The antibody Fv in this case covers a mixed surface of helix, strand and loop on an MmcQ/YjbR family DNA-binding protein from Phenylobacterium. The patch offers tyrosine and tryptophan rings among lysines and arginines, along with a neighboring aspartate and histidine.

Target: MVTPDNLRHLALLLPETQEGDDHGKPAFLVGKKIFCTLSEEAAVVRLAAEDQHNLLEDGVIEAIPGYWGRKGWTRVHLPAADEARVKTLPRLAWDGVAPKRIPRP

Starting design: VH: EVQLVQSGAEVKKPGSSVKVSCKASGYTFTDYFMHWVRQAPGQGLEWIGEIDPESGTTKYNQKFKDRATLTVDKSTSTAYMELSSLRSEDTAVYYCARLNERTPLSLDFVWGQGTLVTVSS VL: DIQMTQSPSSVSASVGDRVTITCKASQSVGNWLAWYQQKPGKSPKLLIYKTYNLQSGVPSRFSDSGSGTDFTLTISSLQPEDFATYFCQQFSSDYFTFGGGTKVEIK

Modelled complex:
């Protein structure tokens, strides 16, 4: 199982990523845009539409209802999610919001 | 510093069309959806629809689907709402609003000043 | 479409009164609901989002409660600047719908 601390570490390795706060939850930003927030059992990430579509898995990786899901916001249930798959999510989310001037690793 | 400045008030006859503009400044225009909402005198707010300025993709309230058209001009950072086949009940203040969508837990609208459209014979 | 019904349509109150406004959704919206204040001639101002998100600059006398279909906005001690129209909005579906509004008037 991927822990929130594991994802925090992965997010902070991404270029120009800063840790902030979103209503008491750790949040990760690049270019002043949040791409990931963490709680004890979940991560919420903003994904490009194709990535979100390809990663959906009922009860494990689900689009946030309505408007937010259409914007790419996706909730991941960490206890149930595949470890290798979850570890890719911070980078995918970061790619979708990072300013173009930042080279992609 | 984010601002949405709308075109001025209009008086229209039934059956005609109106096109309201909304010029955005202080942010990257294509990063945020633009919403349109109206408010008839003494009434609540009614959502008309939204547009993604990057792709031009729209979604409409079914009530307006056949009469409303949302467009953008990326080069001028301006959104437009056109409403056709006007009726007296379309008399309202029309607002553009940009949703400040940081996360599903953080929400605010930046509203334009509103454009009064009066439809009378 | 999800219909939002507010009550009362108006309330007369005095400075210092506790005011309660309700909003009912035609189907569950979870907790995806916002409350707005609007003064005459002005655009709406967001007060609360998702039942605990008091917006920056909004006094703590404003609070809300509820989930699913029944929601309440409370002003614990009405101030002169609170005389306005209040309405709710749902964010649960692919579209936004608003309540009809509640006008809070001086008694």
């Amino acid at each position: 199982m991927v822990t929130p601390d594991n994802l925090r570490h992965l997010a902070l390795l991404l270029p120009e990523t800063q840790e902030g706060d979103d209503h008491g939850k750790p949040a990760f930003l690049v270019g002043k845009k949040i791409f990931c927030t963490l709680s004890e059992e979940a991560a919420v990430v903003r994904l490009a539409a194709e990535d979100q579509h390809n990663l959906l898995e009922d009860g494990v990786i689900e689009a946030i209802p309505g408007y937010w899901g259409r914007k790419g916001w996706t909730r991941v249930h960490l206890p149930a999610a595949d470890e290798a798959r979850v570890k890719t999510l911070p980078r995918l989310a970061w790619d979708g919001v990072a300013p173009k001037r930042i080279p992609r690793p | 510093e984010v601002q949405l400045v709308q075109s001025g008030a209009e008086v229209k006859k039934p059956g005609s069309s109106v096109k309201v503009s909304c010029k955005a400044s202080g942010y990257t225009f294509t990063d945020y959806f633009m919403h349109w909402v109206r408010q008839a005198p003494g009434q609540g707010l009614e959502w008309i629809g939204e547009i993604d300025p990057e792709s031009g993709t729209t979604k409409y309230n079914q009530k307006f689907k056949d009469r409303a058209t949302l467009t953008v001009d990326k080069s001028t950072s301006t959104a437009y709402m056109e409403l056709s086949s006007l009726r007296s009940e379309d008399t309202a203040v029309y607002y553009c609003a940009r949703l400040n969508e940081r996360t599903p837990l953080s929400l605010d609208f930046v509203w334009g000043q509103g454009t009064l459209v009066t439809v009378s014979s | 479409d999800i219909q939002m019904t507010q009550s009362p349509s108006s309330v007369s109150a005095s400075v210092g009164d506790r005011v309660t406004i309700t909003c009912k959704a035609s189907q569950s919206v979870g907790n995806w609901l916002a409350w707005y204040q609007q003064k005459p001639g002005k655009s709406p101002k967001l007060l609360i989002y998702k039942t605990y998100n008091l917006q920056s600059g909004v006094p703590s006398r404003f609070s809300d409660s509820g989930s699913g279909t029944d929601f309440t906005l409370t002003i614990s001690s009405l101030q002169p600047e609170d005389f306005a129209t209040y309405f709710c909005q749902q964010f649960s579906s692919d579209y936004f719908t608003f309540g009809g509004g509640t006008k809070v008037e001086i008694k």

All structures and binding outcomes here are computed, and none has been tested by experiment. Binder residues are marked HC (heavy chain) or LC (light chain), and unmarked residues are the target's. Numbering is sequential along each chain.

## Variant 1: HC 102 and 103, LC 53 and 92

The first variant is HC R102Y + HC T103S + LC N53D + LC S92Y. Initially, HC R102 rests against I34, while HC T103 hydrogen-bonds to D22 and touches I34 and W73. LC N53 hydrogen-bonds to H23, and LC S92 grazes P65 and G66.

With these substitutions, the binder is predicted to bind better, and all are carried forward. HC Y102 lies against K33 and R46, HC S103 keeps the D22 bond, and LC D53 lets go of H23. LC Y92 meets P65 and forms a backbone hydrogen bond with G66. Packing by the new rings may help, but no substitution can be credited alone.

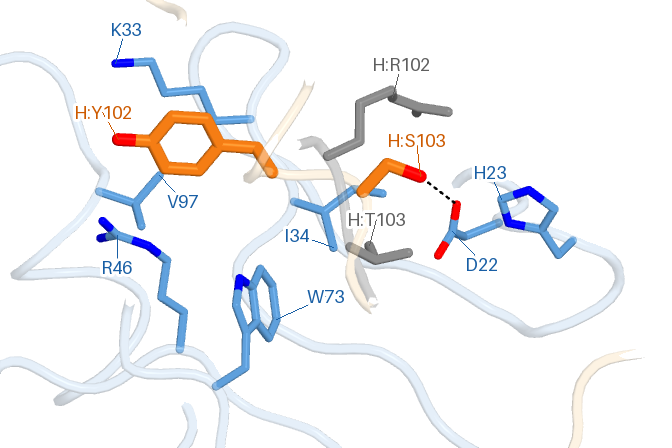
HC T103S + HC R102Y, with old side chains gray, new ones orange, and target D22, H23, K33, I34, R46, W73 and V97 blue. These views use one predicted model apiece and draw its polar contacts as dashes; only those that persist from model to model count as bonds in the text.

## Variant 2: HC 104

HC P104A replaces a CDR-H3 proline that sits against W73. For predicted binding, the substitution is detrimental, and proline stays. Alanine still reaches W73 and nearby binder residues gain hydrogen bonds, so the contacts do not explain the decline.

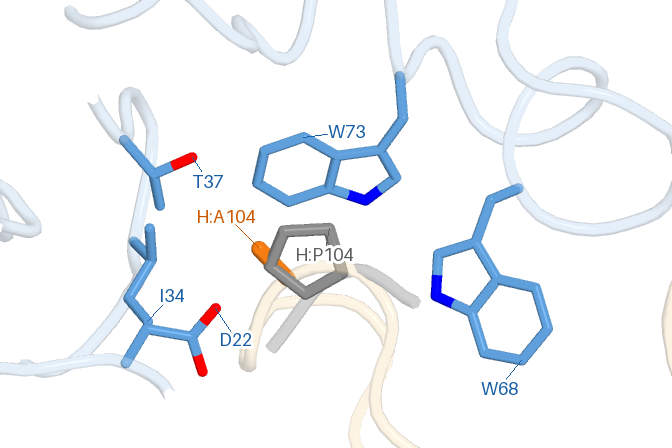
HC P104A with target D22, I34, T37, W68 and W73.

## Variant 3: HC 103

HC S103L removes the hydroxyl from a residue that hydrogen-bonds to D22. The modeled interface is likely as good as that of the best design so far, which keeps its serine. Leucine only brushes I34 and W68, while HC P104 gains contact with I34. Nonpolar contact may offset the lost bond.

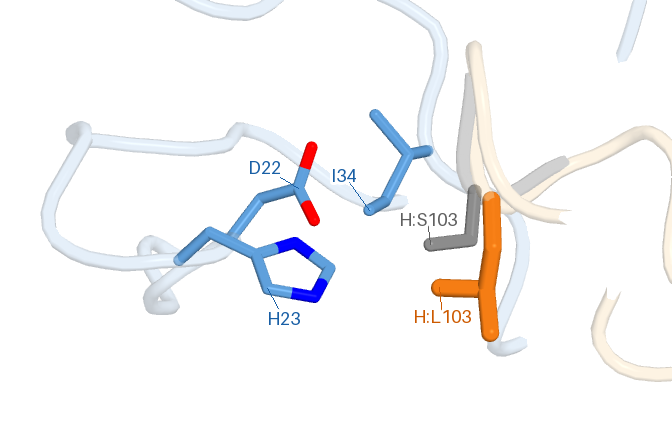
HC S103L with target D22, H23 and I34.

## Variant 4: HC 101, 102 and 105, LC 96

Next is HC E101Y + HC Y102F + HC L105I + LC F96A. HC E101 has a backbone hydrogen bond to W73, HC Y102 contacts K33 and R46, HC L105 contacts W68, and LC F96 contacts Y67.

The binder ends up with far worse predicted binding, and the set is dropped. HC Y101 and HC F102 make only glancing contacts, HC I105 lies against D22, H23, K25 and T37, and LC A96 still meets Y67. HC H35 loses its hydrogen bond to Y67 and HC E50 its salt bridge with K71, losses that may contribute.

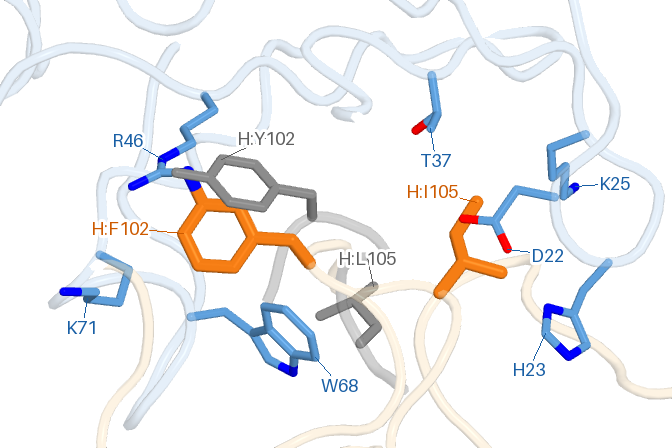
HC Y102F + HC L105I with target D22, H23, K25, T37, R46, W68 and K71.

## Variant 5: HC 101

HC E101K reverses the charge of the residue whose backbone bonds to W73. For binding to the target, it is predicted to be beneficial, and it is kept. The lysine only skims W68 and W73. Elsewhere, HC E50 gains a hydrogen bond to Y67 while losing its salt bridge with R70, and HC D108 bonds to H23. An added positive charge is no obvious match for this basic surface, so the benefit may be indirect.

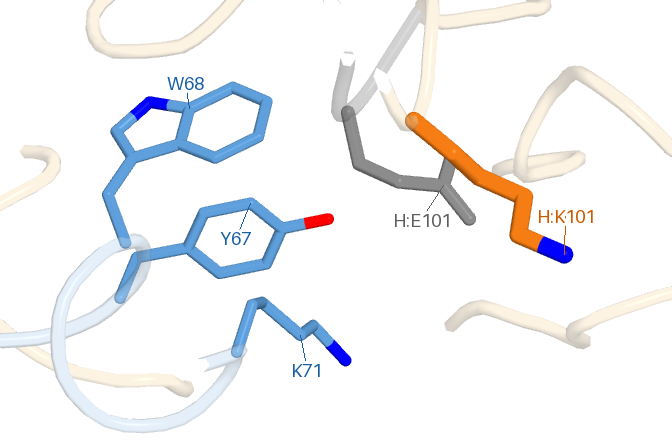
HC E101K with target Y67, W68 and K71.

## Variant 6: HC 101 and 108, LC 91 and 93

This variant is HC K101F + HC D108L + LC F91W + LC S93Q. HC D108 bonds to H23, and the others make light contact: HC K101 with W68 and W73, LC F91 with Y67, and LC S93 with Y67 and R70.

The computed interface is likely far worse than that of the best design so far, and the set is discarded. The binder cannot be placed reliably on the target, so no contacts are available to explain why.

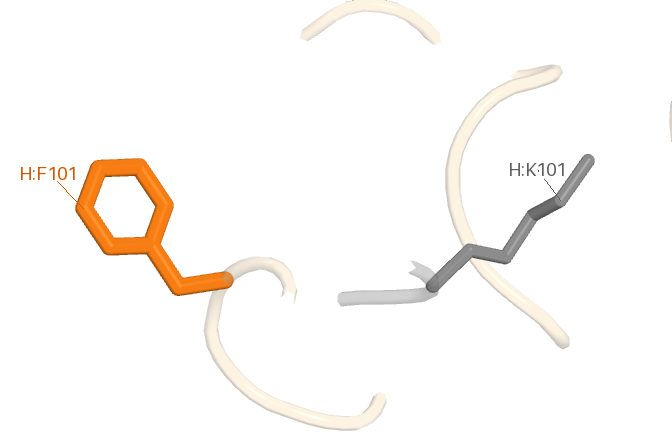
HC K101F laid onto the earlier design's pose, with no target residue near enough to draw.

## Variant 7: HC 99

HC L99Q puts an amide in place of a leucine nestled against Y67 and W68. The binder ends up binding far worse in the prediction, so leucine stays. Glutamine touches both rings and adds a hydrogen bond to Y67, while HC D108 loses its bond to H23. The new bond probably fails to repay the cost of stripping water from a polar group.

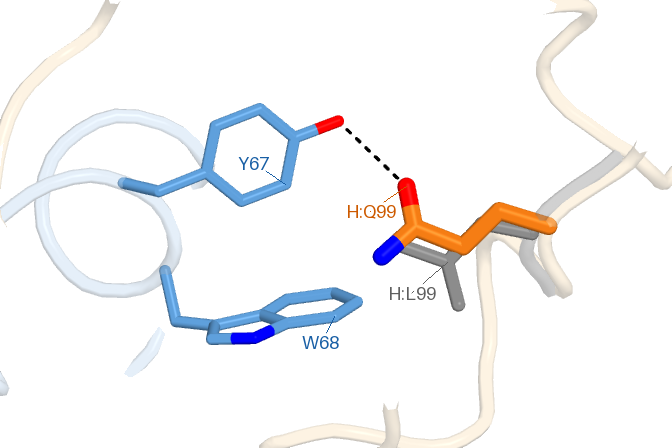
HC L99Q with target Y67 and W68.

## Variant 8: HC 35

HC H35V replaces a CDR-H1 histidine that leans on Y67 and hydrogen-bonds to it. For predicted binding, this is strongly detrimental, and histidine is retained. Valine makes no lasting target contact, and the bond from HC D108 to H23 again disappears. Valine cannot hydrogen-bond through its side chain and is probably too short to reach Y67.

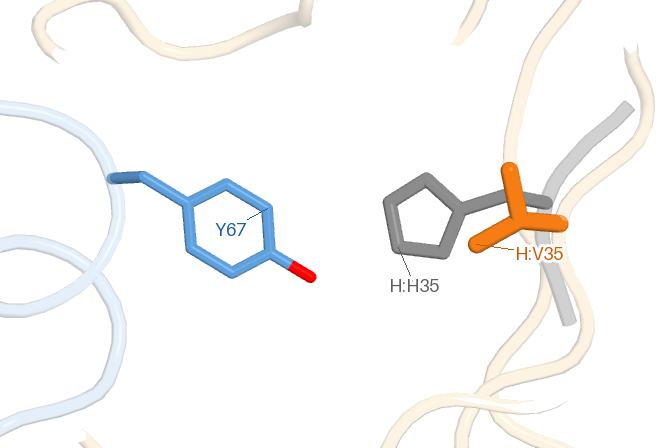
HC H35V with target Y67.

## Variant 9: HC 106

HC S106A alters a serine in faint contact with H23 and W68. The modeled interface likely equals that of the best design so far, which is unchanged. Alanine makes the same faint contacts, suggesting that the hydroxyl contributes little.

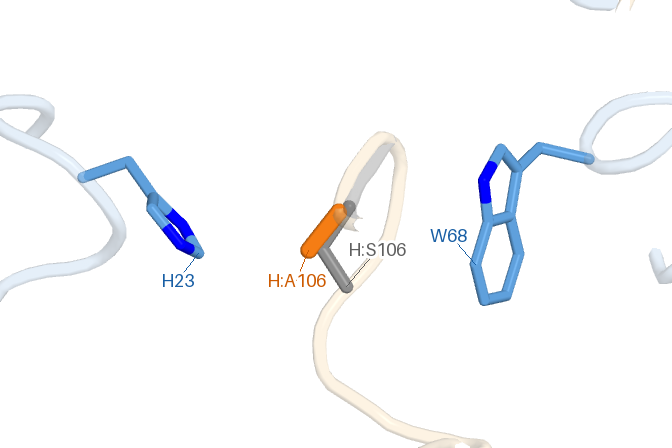
HC S106A with target H23 and W68.

## Variant 10: HC 50, 103 and 104, LC 92

Here the substitutions are HC E50A + HC S103I + HC P104L + LC Y92L. HC E50 bonds to Y67 and pairs with K71, HC S103 bonds to D22, HC P104 touches I34 and W73, and LC Y92 engages P65 and G66.

As for this combination, predicted binding ends up far worse, and it is dropped. No dependable binding geometry emerges. Removing several polar groups together may be responsible, but their effects cannot be separated.

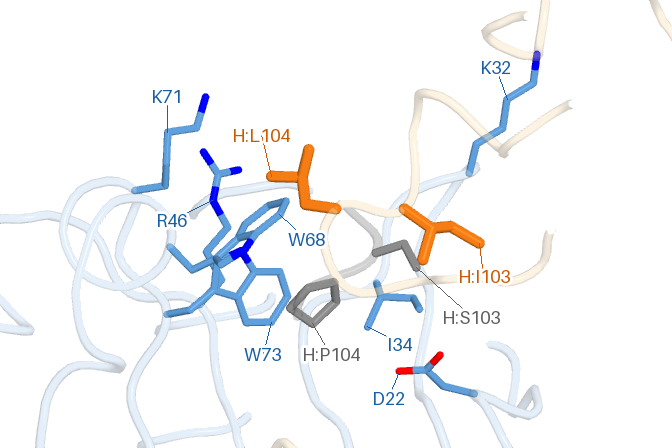
HC P104L + HC S103I with target D22, K32, I34, R46, W68, K71 and W73.

## Variant 11: HC 33

HC F33M exchanges a CDR-H1 ring lying against K71 for a flexible chain. For binding, the substitution is computed to be detrimental, and phenylalanine stays. Methionine only grazes Y67 and K71. HC E50 regains its salt bridge with R70, but HC D108 loses its H23 bond. A flat ring probably supports the hydrocarbon stem of K71 better.

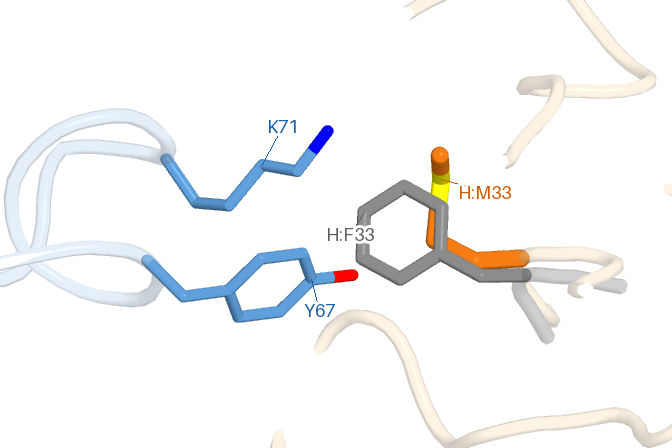
HC F33M with target Y67 and K71.

## Variant 12: HC 33, 102 and 108, LC 94

The next variant is HC F33W + HC Y102D + HC D108N + LC D94Y. Beforehand, HC F33 contacts K71, HC Y102 contacts K33, R46 and V97, HC D108 bonds to H23, and LC D94 forms a salt bridge with R70.

The predicted interface is likely far poorer than that of the best design so far, and nothing is kept. HC W33 still meets K71, HC D102 trades its packing for a salt bridge with R46, and HC N108 releases H23. LC Y94 touches R70 without pairing charges. The new ion pair seemingly cannot cover the combined losses.

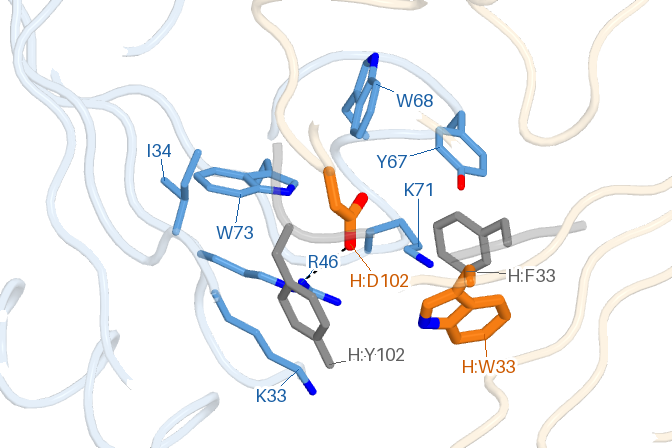
HC Y102D + HC F33W with target K33, I34, R46, Y67, W68, K71 and W73.

## Variant 13: LC 93

LC S93E places an acid where a CDR-L3 serine brushes Y67 and R70. The binder is expected to bind about as well as before, and serine stays. Glutamate skims G66 and Y67 without forming a salt bridge to R70, which may be why its charge adds little.

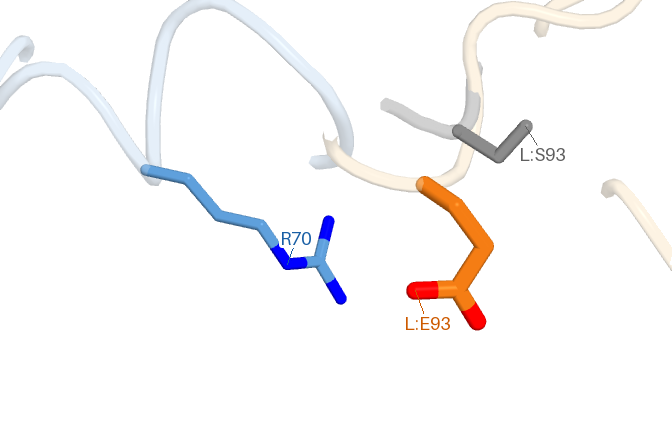
LC S93E with target R70.

## Variant 14: HC 100

HC N100Y enlarges a CDR-H3 residue in marginal contact with W68. For predicted binding, it is beneficial, and it is carried forward. Tyrosine hydrogen-bonds to the backbone of K32. HC F33 gains contact with W68, while HC L105 leaves W68 for D22 and H23. The longer side chain plausibly gives the loop an anchor beyond asparagine's reach.

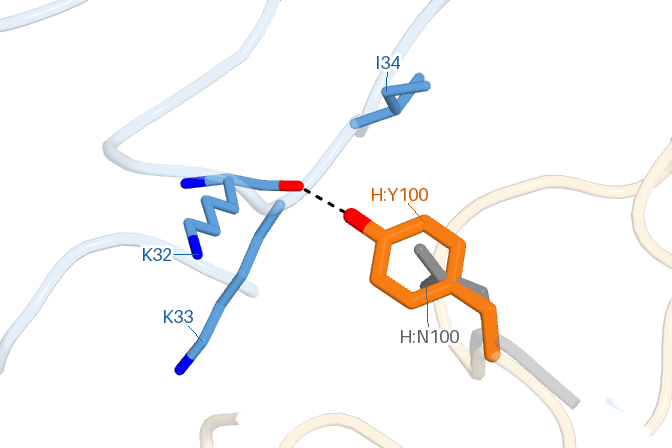
HC N100Y with target K32, K33 and I34.

## Variant 15: HC 33, 100, 105 and 107

This variant combines HC F33M + HC Y100R + HC L105K + HC L107W. HC F33 rests on W68 and K71, HC Y100 bonds to the K32 backbone, HC L105 covers D22, H23 and K25, and HC L107 grazes W68.

The modeled interface is likely much worse than that of the best design so far, and the set is dropped. HC W107 settles against Y67 and W68, but HC M33 and HC R100 make only slight contact, and HC K105 keeps just H23. The lost K32 bond may contribute, as may HC F33M, which was unfavorable alone.

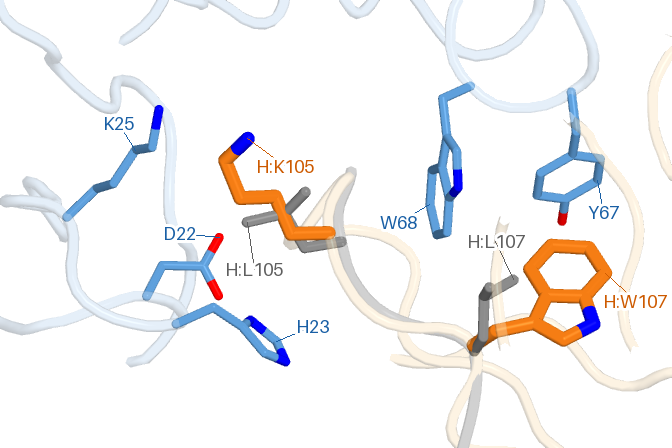
HC L105K + HC L107W with target D22, H23, K25, Y67 and W68.

## Variant 16: HC 104

HC P104S replaces the proline, which now touches W68 and W73. The binder ends up with about the same predicted binding, and proline stays. Serine keeps both contacts, and LC Y92 regains its backbone bond with G66. The proline ring thus appears dispensable here. Alanine's poorer result may reflect either its side chain or the earlier loop sequence.

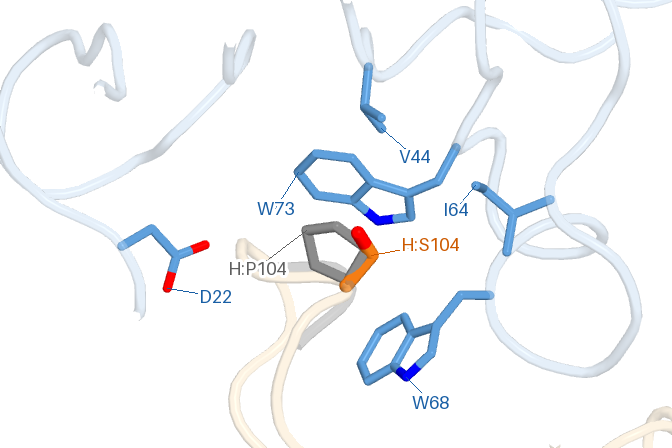
HC P104S with target D22, V44, I64, W68 and W73.

## What the target favors

The best design overall is variant 14, predicted to bind far better than the start. It carries HC N100Y + HC E101K + HC R102Y + HC T103S + LC N53D + LC S92Y.

Final design: VH: EVQLVQSGAEVKKPGSSVKVSCKASGYTFTDYFMHWVRQAPGQGLEWIGEIDPESGTTKYNQKFKDRATLTVDKSTSTAYMELSSLRSEDTAVYYCARLYKYSPLSLDFVWGQGTLVTVSS VL: DIQMTQSPSSVSASVGDRVTITCKASQSVGNWLAWYQQKPGKSPKLLIYKTYDLQSGVPSRFSDSGSGTDFTLTISSLQPEDFATYFCQQFYSDYFTFGGGTKVEIK

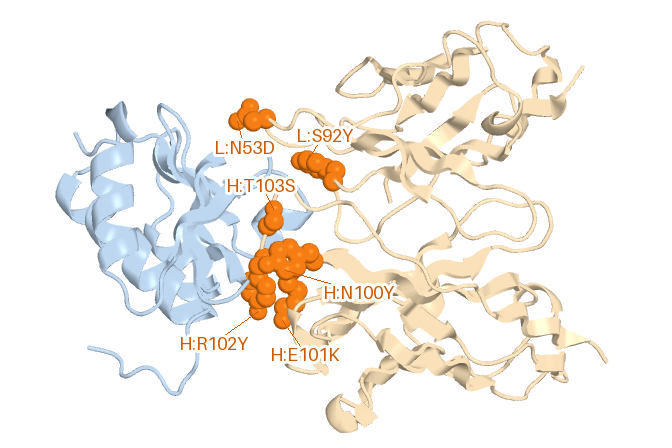
The final complex, with the target pale blue, the binder pale orange, and side chains that differ from the start as orange spheres.

The predictions favor a binder built around the helical residues Y67, W68, R70 and K71. Single substitutions support a hydrogen-bonding histidine at HC 35 for Y67, a nonpolar leucine at HC 99 against Y67 and W68, and an aromatic ring at HC 33 against K71. They also favor tyrosine at HC 100, reaching the K32 backbone, and lysine over glutamate at HC 101.

Contacts and combined substitutions suggest, less firmly, keeping acids at HC 50 and LC 94 for K71 and R70, and tyrosines at HC 102 and LC 92 for packing. HC 103, HC 106 and LC 93 each tolerate the single substitution tried, while HC 104 gives mixed results. The predictions argue against making HC 99 polar, shortening HC 35 to valine, removing the ring at HC 33, or replacing several of these established contacts at once.